# Mutating a nanobody against a GIY-YIG nuclease family protein

The target is a GIY-YIG nuclease family protein from *Phenylobacterium*, possibly a single domain of the full protein.

Target sequence: MQDFIELLGASGAAYRFRRRLTGTPHLPAAGNYVLVQETASGFKVLTVGASLDLSTLRPPSAARTGRRQSHLFTRLNIARAARTAEHEDLAANYQAARLVTDDA

The site takes in a strand near the target's N-terminus, a second strand with the loop leading into it, and the end of a helix. The binder is a 124-residue nanobody that meets this surface with its CDR2 and CDR3 loops.

Starting design: QVQLQESGGGLVQAGDSLRLSCAASGRTSSIDYVGWFRQAPGKEREFVAGINWGRGYTHYADFVKGRFTISRDNVKNTVYLQMNSLKPEDTAVYYCAALVDFVGTTSSSFYKYWGQGTQVTVSS

Computed backbone of the complex, before any changes:
Amino acid sequence: MQDFIELLGASGAAYRFRRRLTGTPHLPAAGNYVLVQETASGFKVLTVGASLDLSTLRPPSAARTGRRQSHLFTRLNIARAARTAEHEDLAANYQAARLVTDDA
Amino acid sequence: QVQLQESGGGLVQAGDSLRLSCAASGRTSSIDYVGWFRQAPGKEREFVAGINWGRGYTHYADFVKGRFTISRDNVKNTVYLQMNSLKPEDTAVYYCAALVDFVGTTSSSFYKYWGQGTQVTVSS
């Protein structure tokens, strides 16, 4: 799995995310995140989220035999207006994903 | 389960146009996104343009600068890349690639289905 992914929003904008490795610390900063699952046909976006503190997210454990591996990707985004706008742009493109806002 | 075949490459002069085609076959109803990538010798594969299969949203790399247009014909299951004002730096092998259950990324490692590639050579 590569260390970065650029996801495309409905507006045509590209957003760069960094893979969060298991066991590595993350800055306690606000931002956007996505959970991506490996599938037989490639990959699937499971969750599109925003968080006030990305360090509270738990990267998925290594998948056991016969189960699909998931990967957590994060993007620092301190300003609430930008974080919300990017979340909505991604959410509009990934409508089948679980959506998580940072106001919960 | 999805097969992709590129066509339309060739040798042209700077300033010329080419239209690349990417014909999809197999389980085409499962396609969510088609992207064009290119790879020049000694360089990494890079995103050129892509199109969302269902809703038709399009995306372009910055270096395209309005010179290329992506479109689709869902009846023919074909995606086109119209390349205008070609430059020698556009010389590369061009690949189409498809995503299933994923609606767009510039990251080539996420695409499972790839065509064989078509060579585009632009002479000065």

Residues are numbered sequentially along each chain, not by an antibody scheme. All structures and binding outcomes here are computed by a predictive model, not measured. Every mutation is in the binder, and each mutant is compared with the current lead, initially the starting design.

## Gly54Lys

Gly54, in CDR2, makes no steady contact with the target. With lysine in its place, predicted binding is about the same.

Lys54 finds no partner either, which probably explains why a long, charged side chain matters so little here. Elsewhere, the backbone of binder Val103 gains a hydrogen bond to target Tyr94. The lead stays.

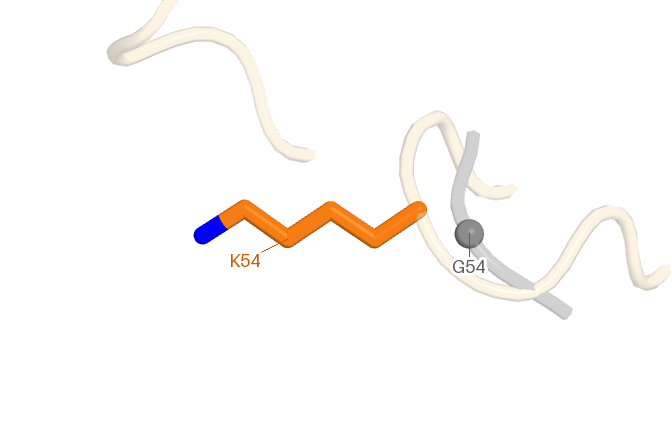
Gly54Lys, with no target residue near enough to draw; close-ups show the old side chain in gray, the new one in orange and target residues in blue. Here and below, any dashes link polar atoms that lie close in one sampled model; a bond that most other predictions lack is treated as absent in the text.

## Phe110Ser

Phe110, in CDR3, rests against target Met1, Gln2, Ile5, Phe43 and Phe73. Substituting serine weakens predicted binding.

The mutant cannot be placed reliably on the target, so its contacts are unknown. A small polar side chain probably leaves this largely hydrophobic patch uncovered. Phenylalanine is kept.

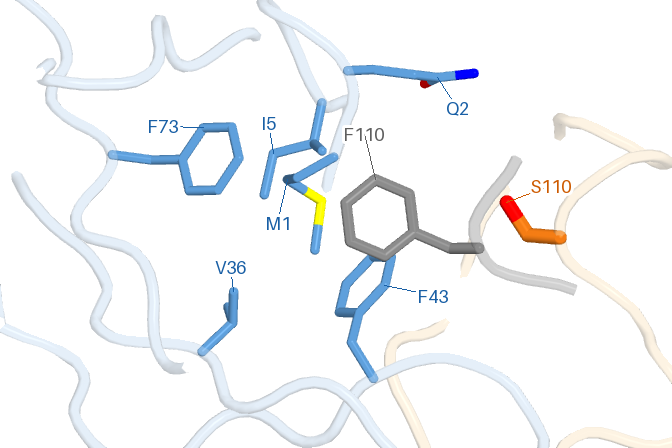
Phe110Ser beside target Met1, Gln2, Ile5, Phe43 and Phe73.

## Asp101Glu

Asp101, in CDR3, lies against target Lys44, and glutamate extends the same charge by one carbon. Predicted binding is essentially unchanged.

Glu101 still touches Lys44, while binder Tyr33 picks up target Leu8. The extra reach appears to offer nothing, and the mutation is not adopted.

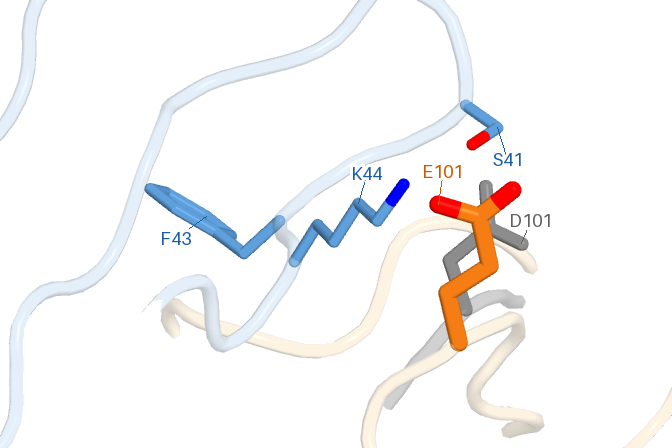
Asp101Glu near target Ser41, Phe43 and Lys44.

## Asp101Tyr

Here the acid beside target Lys44 becomes a neutral aromatic residue. The swap leaves predicted binding about level with the lead.

Tyr101 contacts target Ser41 as well as Lys44, and binder Asn52 gains a hydrogen bond to target Asn93. Since aspartate, glutamate and tyrosine perform alike, a negative charge seems unnecessary despite the neighboring lysine. Asp101 remains.

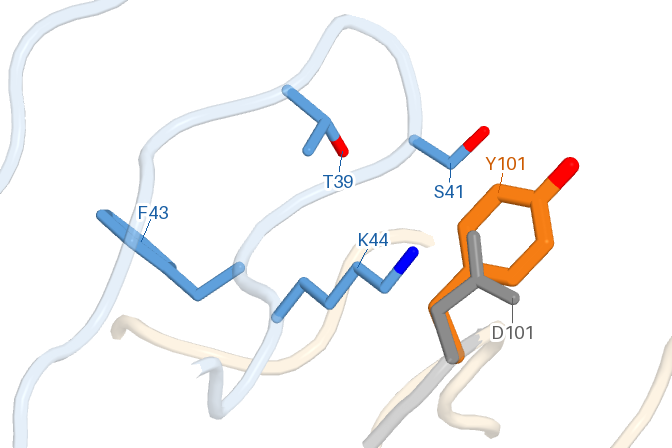
Asp101Tyr with target Thr39, Ser41, Phe43 and Lys44.

## Thr105Asn and Lys112Ser

Both positions are in CDR3. Thr105 hydrogen-bonds to the backbone of target Glu6, while Lys112 bonds to the backbone of target Ala40 and touches Ser41. The double mutant has weaker predicted binding.

No dependable model of the complex emerges. Asparagine may present its polar group at the wrong angle, or serine may fall short of the target loop, but the two effects cannot be separated. Neither mutation is kept.

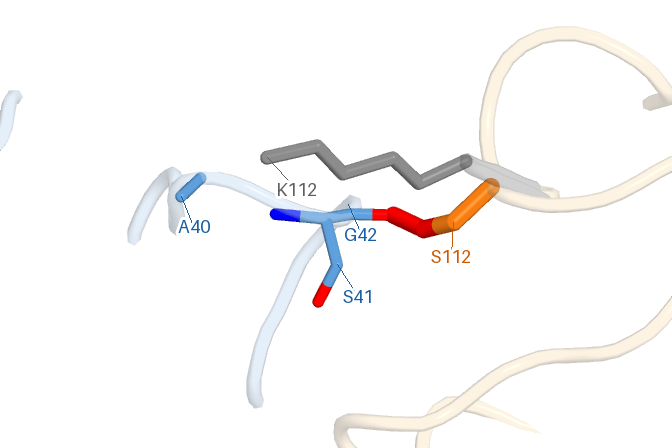
Lys112Ser beside target Ala40, Ser41 and Gly42.

## Phe110Ile

Isoleucine, hydrophobic but smaller, replaces the ring that touches target Met1, Gln2, Ile5, Phe43 and Phe73. Predicted binding is stronger, and this mutant becomes the current lead.

Ile110 holds on to Met1, Ile5 and Phe43 but gives up Gln2 and Phe73. Touching more residues is therefore no guarantee of a better design. A compact, branched side chain may fit the patch more comfortably than a ring, while providing the nonpolar surface that serine lacks.

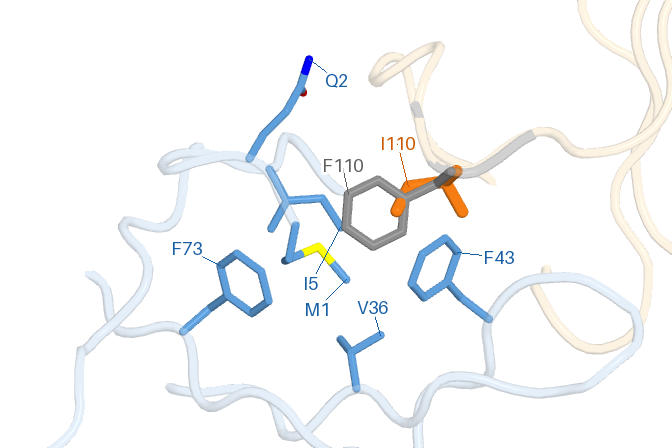
Phe110Ile among target Met1, Ile5, Val36, Phe43 and Phe73.

## Phe102Val

Phe102, in CDR3, sits among target Leu7, Phe43, Lys44, Val45 and Tyr94, bridging the two strands and the loop after the helix. With valine, predicted binding is much weaker.

The model finds no convincing placement for this mutant. Valine is hydrophobic but probably too short to fill the pocket, so the lead keeps Phe102.

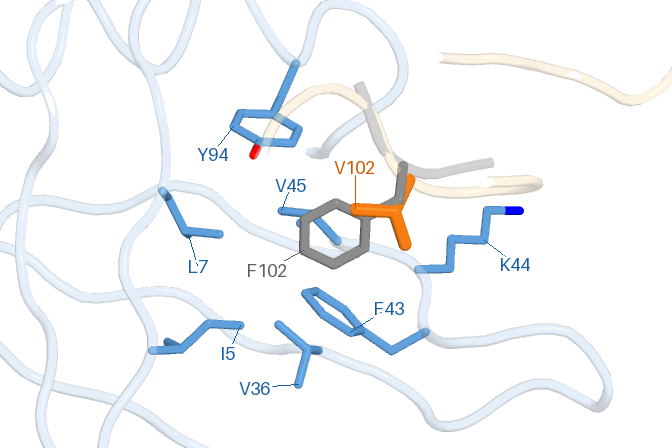
Phe102Val surrounded by target Leu7, Phe43, Lys44, Val45 and Tyr94.

## Phe102Asn and Ile110Thr

This mutant puts polar residues in place of Phe102, in the pocket between target Leu7, Val45 and Tyr94, and Ile110, against target Met1, Ile5 and Phe43. Predicted binding becomes far weaker.

The bound arrangement is uncertain. Burying polar groups against nonpolar surfaces is generally costly, although each mutation's share is unknown. Both are discarded.

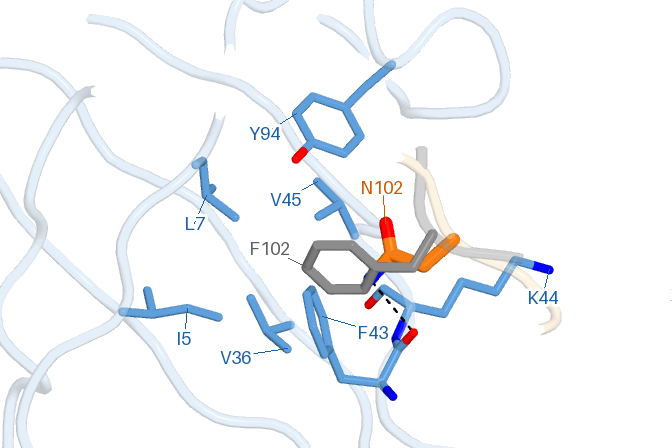
Phe102Asn with target Leu7, Phe43, Val45 and Tyr94.

## Tyr57Ser and Val103Gly

Tyr57, in CDR2, contacts target Ala10, and Val103, in CDR3, leans on target Asn93 and Tyr94. Shrinking both gives much stronger predicted binding, and the pair is carried forward in the new lead.

Ser57 only grazes Ala10, while the backbone of Gly103 hydrogen-bonds to Asn93. Binder Arg55 now contacts Ala10 and trades its hydrogen bond with target Gln95 for one with Asn93. Binder His59 moves its hydrogen bond from the backbone of target Gly9 to that of Gly12, losing its packing against Gly12.

Removing bulk may let both loops settle into a better fit, and glycine permits backbone angles that valine resists. Neither mutation is tested alone, so the credit belongs to the pair.

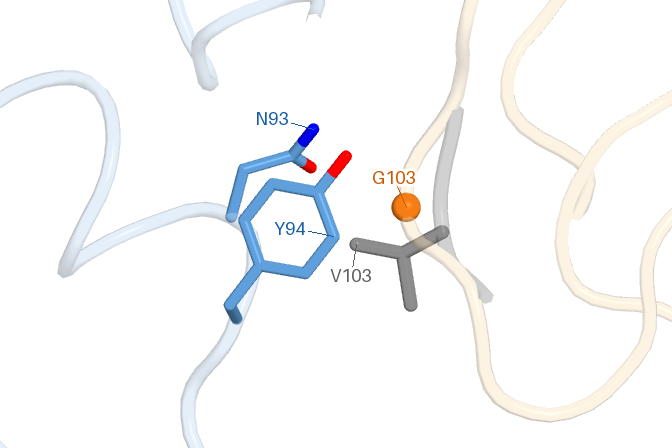
Val103Gly next to target Asn93 and Tyr94.

## Ser107Ala and Tyr113Ala

In CDR3, Ser107 touches target Ile5 and hydrogen-bonds to the backbone of Glu6, while Tyr113 rests on target Ser41. With alanine at both positions, predicted binding is far weaker.

The mutant has no trustworthy docked position. Losing the serine hydroxyl could loosen the hold on the strand, and losing the tyrosine ring could remove support for CDR3. Either or both may be responsible, and the lead is unchanged.

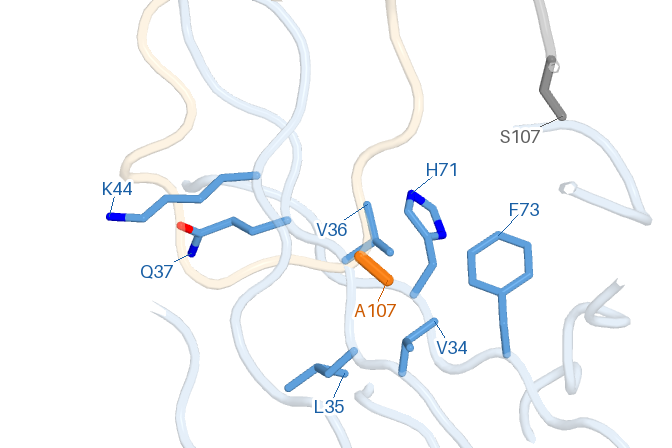
Ser107Ala, with the mutant overlaid on the earlier design's pose and target residues including Val36, Gln37, Lys44 and Phe73 drawn.

## Phe102Tyr

Tyrosine adds just a hydroxyl to the ring lodged among target Leu7, Phe43, Lys44, Val45 and Tyr94. The result is much weaker predicted binding.

No reliable complex is obtained. The pocket may have neither room nor a hydrogen-bond partner for the hydroxyl, so being aromatic is apparently not enough. Phe102 stays.

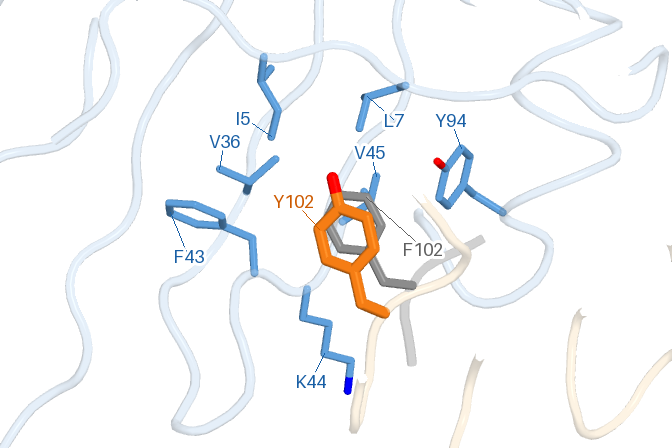
Phe102Tyr amid target Ile5, Leu7, Val36, Phe43, Val45 and Tyr94.

## Phe102Leu

Leucine offers a sizeable, ringless hydrophobe to the same pocket, where Phe102 spans from target Leu7 and Tyr94 to Phe43, Lys44 and Val45. Predicted binding weakens greatly, and the mutation is dropped.

Leu102 reaches Leu7, Val45 and Tyr94 but misses Phe43 and Lys44. Binder Arg55 loses target Ala10, binder Thr106 no longer lies against target Glu6, and binder His59 returns to its earlier contacts with target Gly9 and Gly12. The pocket seems to need the full, flat shape of a plain phenyl ring.

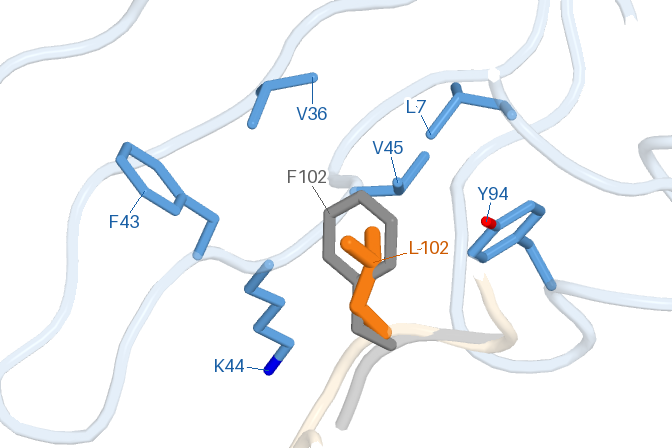
Phe102Leu with target Leu7, Phe43, Lys44, Val45 and Tyr94.

## Phe102Leu and Ile110Phe

Leucine again replaces Phe102 in its pocket, while phenylalanine replaces Ile110 against target Met1, Ile5 and Phe43. Relative to the lead, predicted binding is much weaker.

Leu102 touches only target Phe43 and Val45, and Phe110 adds Gln2 to the contacts isoleucine made. Binder His59 loses its bond to target Gly12, and binder Thr106 and Ser107 lose packing against target Glu6 and Ile5, respectively. A ring at 110 evidently does not make up for the one missing at 102, and the lead stands.

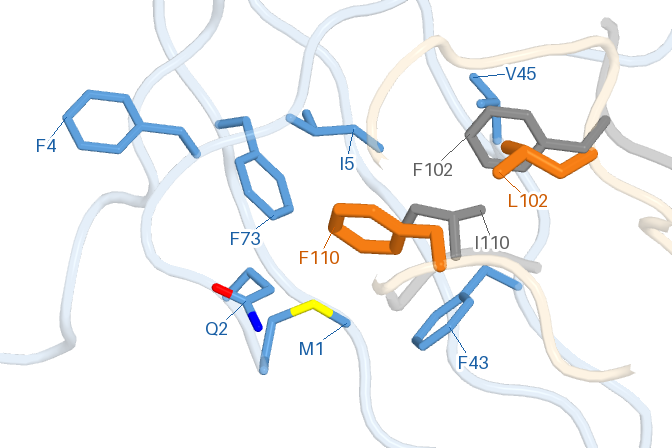
Phe102Leu and Ile110Phe with target Met1, Gln2, Ile5, Phe43 and Val45.

## Thr105Val

Thr105 hydrogen-bonds to the backbone of target Glu6. Valine has nearly the same shape, with a methyl in place of the hydroxyl. This mutant shows far weaker predicted binding.

Val105 touches target Leu7 but cannot make the side-chain hydrogen bond, and binder Arg55 loses target Ala10. The strand probably needs a precisely placed hydroxyl, which asparagine in the earlier double mutant also lacks. Threonine is retained.

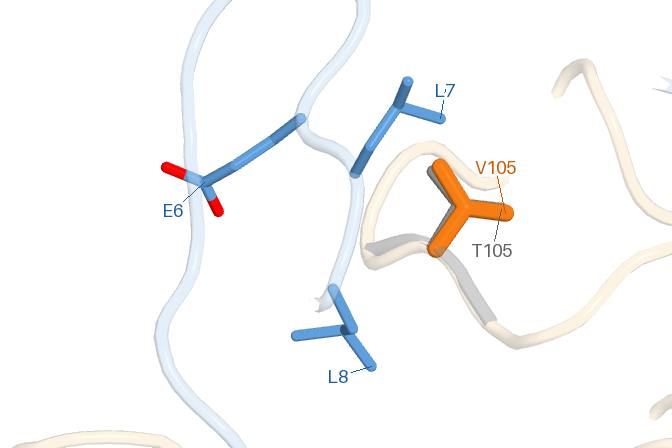
Thr105Val alongside target Glu6, Leu7 and Leu8.

## Thr58Glu

Thr58, in CDR2, only brushes target Gly12. Glutamate makes no appreciable difference to predicted binding.

Glu58 has no steady target contact, and binder Arg55 again loses target Ala10, which suggests that this contact is not decisive by itself. Position 58 probably faces solvent, where charge is easily tolerated. The lead keeps Thr58.

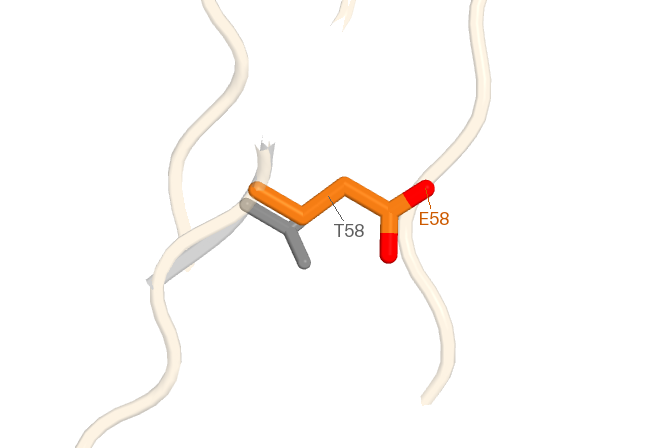
Thr58Glu, with no target residue close enough to be shown.

## Gly104Lys

Gly104, in CDR3, uses its backbone to hydrogen-bond with the backbone of target Leu8 and with target Tyr94. Predicted binding is much weaker with lysine here.

The mutant's position on the target is unresolved. Unlike Gly54, this glycine lies tight against the target, where a long side chain would probably clash or distort the backbone. The mutation is not kept.

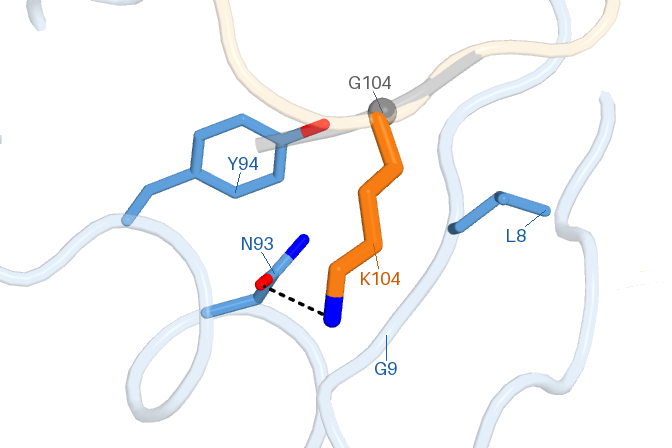
Gly104Lys near target Leu8, Gly9, Asn93 and Tyr94.

## Ile110Phe

Ile110, against target Met1, Ile5 and Phe43, reverts to phenylalanine with no other mutation. Predicted binding ends up far weaker, so isoleucine stays.

Phe110 keeps those contacts and adds target Gln2, while binder His59 regains packing against target Gly12. The contacts do not explain the loss, but isoleucine is preferred both with and without Ser57 and Gly103.

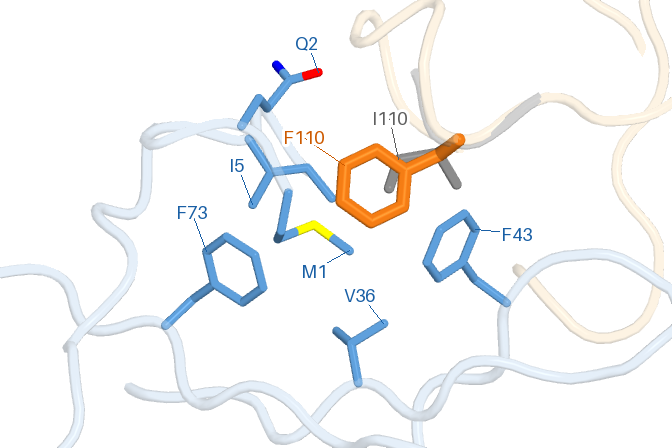
Ile110Phe beside target Met1, Gln2, Ile5, Phe43 and Phe73.

## The resulting design

The best design overall carries Tyr57Ser, Val103Gly and Phe110Ile. Its predicted binding is much stronger than that of the starting design, although the modelled interface is only moderately confident.

Final design: QVQLQESGGGLVQAGDSLRLSCAASGRTSSIDYVGWFRQAPGKEREFVAGINWGRGSTHYADFVKGRFTISRDNVKNTVYLQMNSLKPEDTAVYYCAALVDFGGTTSSSIYKYWGQGTQVTVSS

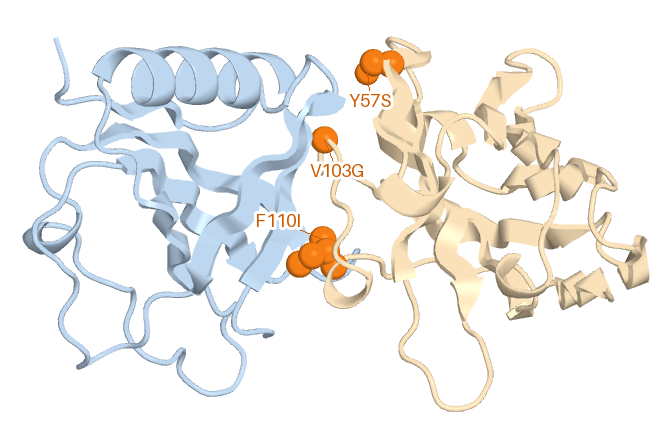
The whole final complex, with the target in pale blue, the binder in pale orange and side chains that differ from the start as orange spheres.

## What this target wants from a binder

The predictions favor a CDR3 with two hydrophobic anchors of different shapes. Position 102 calls for phenylalanine among target Leu7, Phe43, Val45 and Tyr94, and position 110 for isoleucine against target Met1, Ile5 and Phe43.

Between these anchors, the modelled loop follows the target's Glu6 to Leu8 strand through hydrogen bonds from binder residues 104 to 107. Glycine is favored at 104 and threonine at 105. Small residues at 57 and 103 are favored as a pair. Binder Ser107, Lys112 and Tyr113 are worth preserving, though their individual roles are not isolated, while positions 54, 58 and 101 tolerate the substitutions tried without gaining from them.

The predictions argue against a smaller or hydroxyl-bearing side chain at 102, serine or phenylalanine at 110, bulk at 104 and loss of the hydroxyl at 105.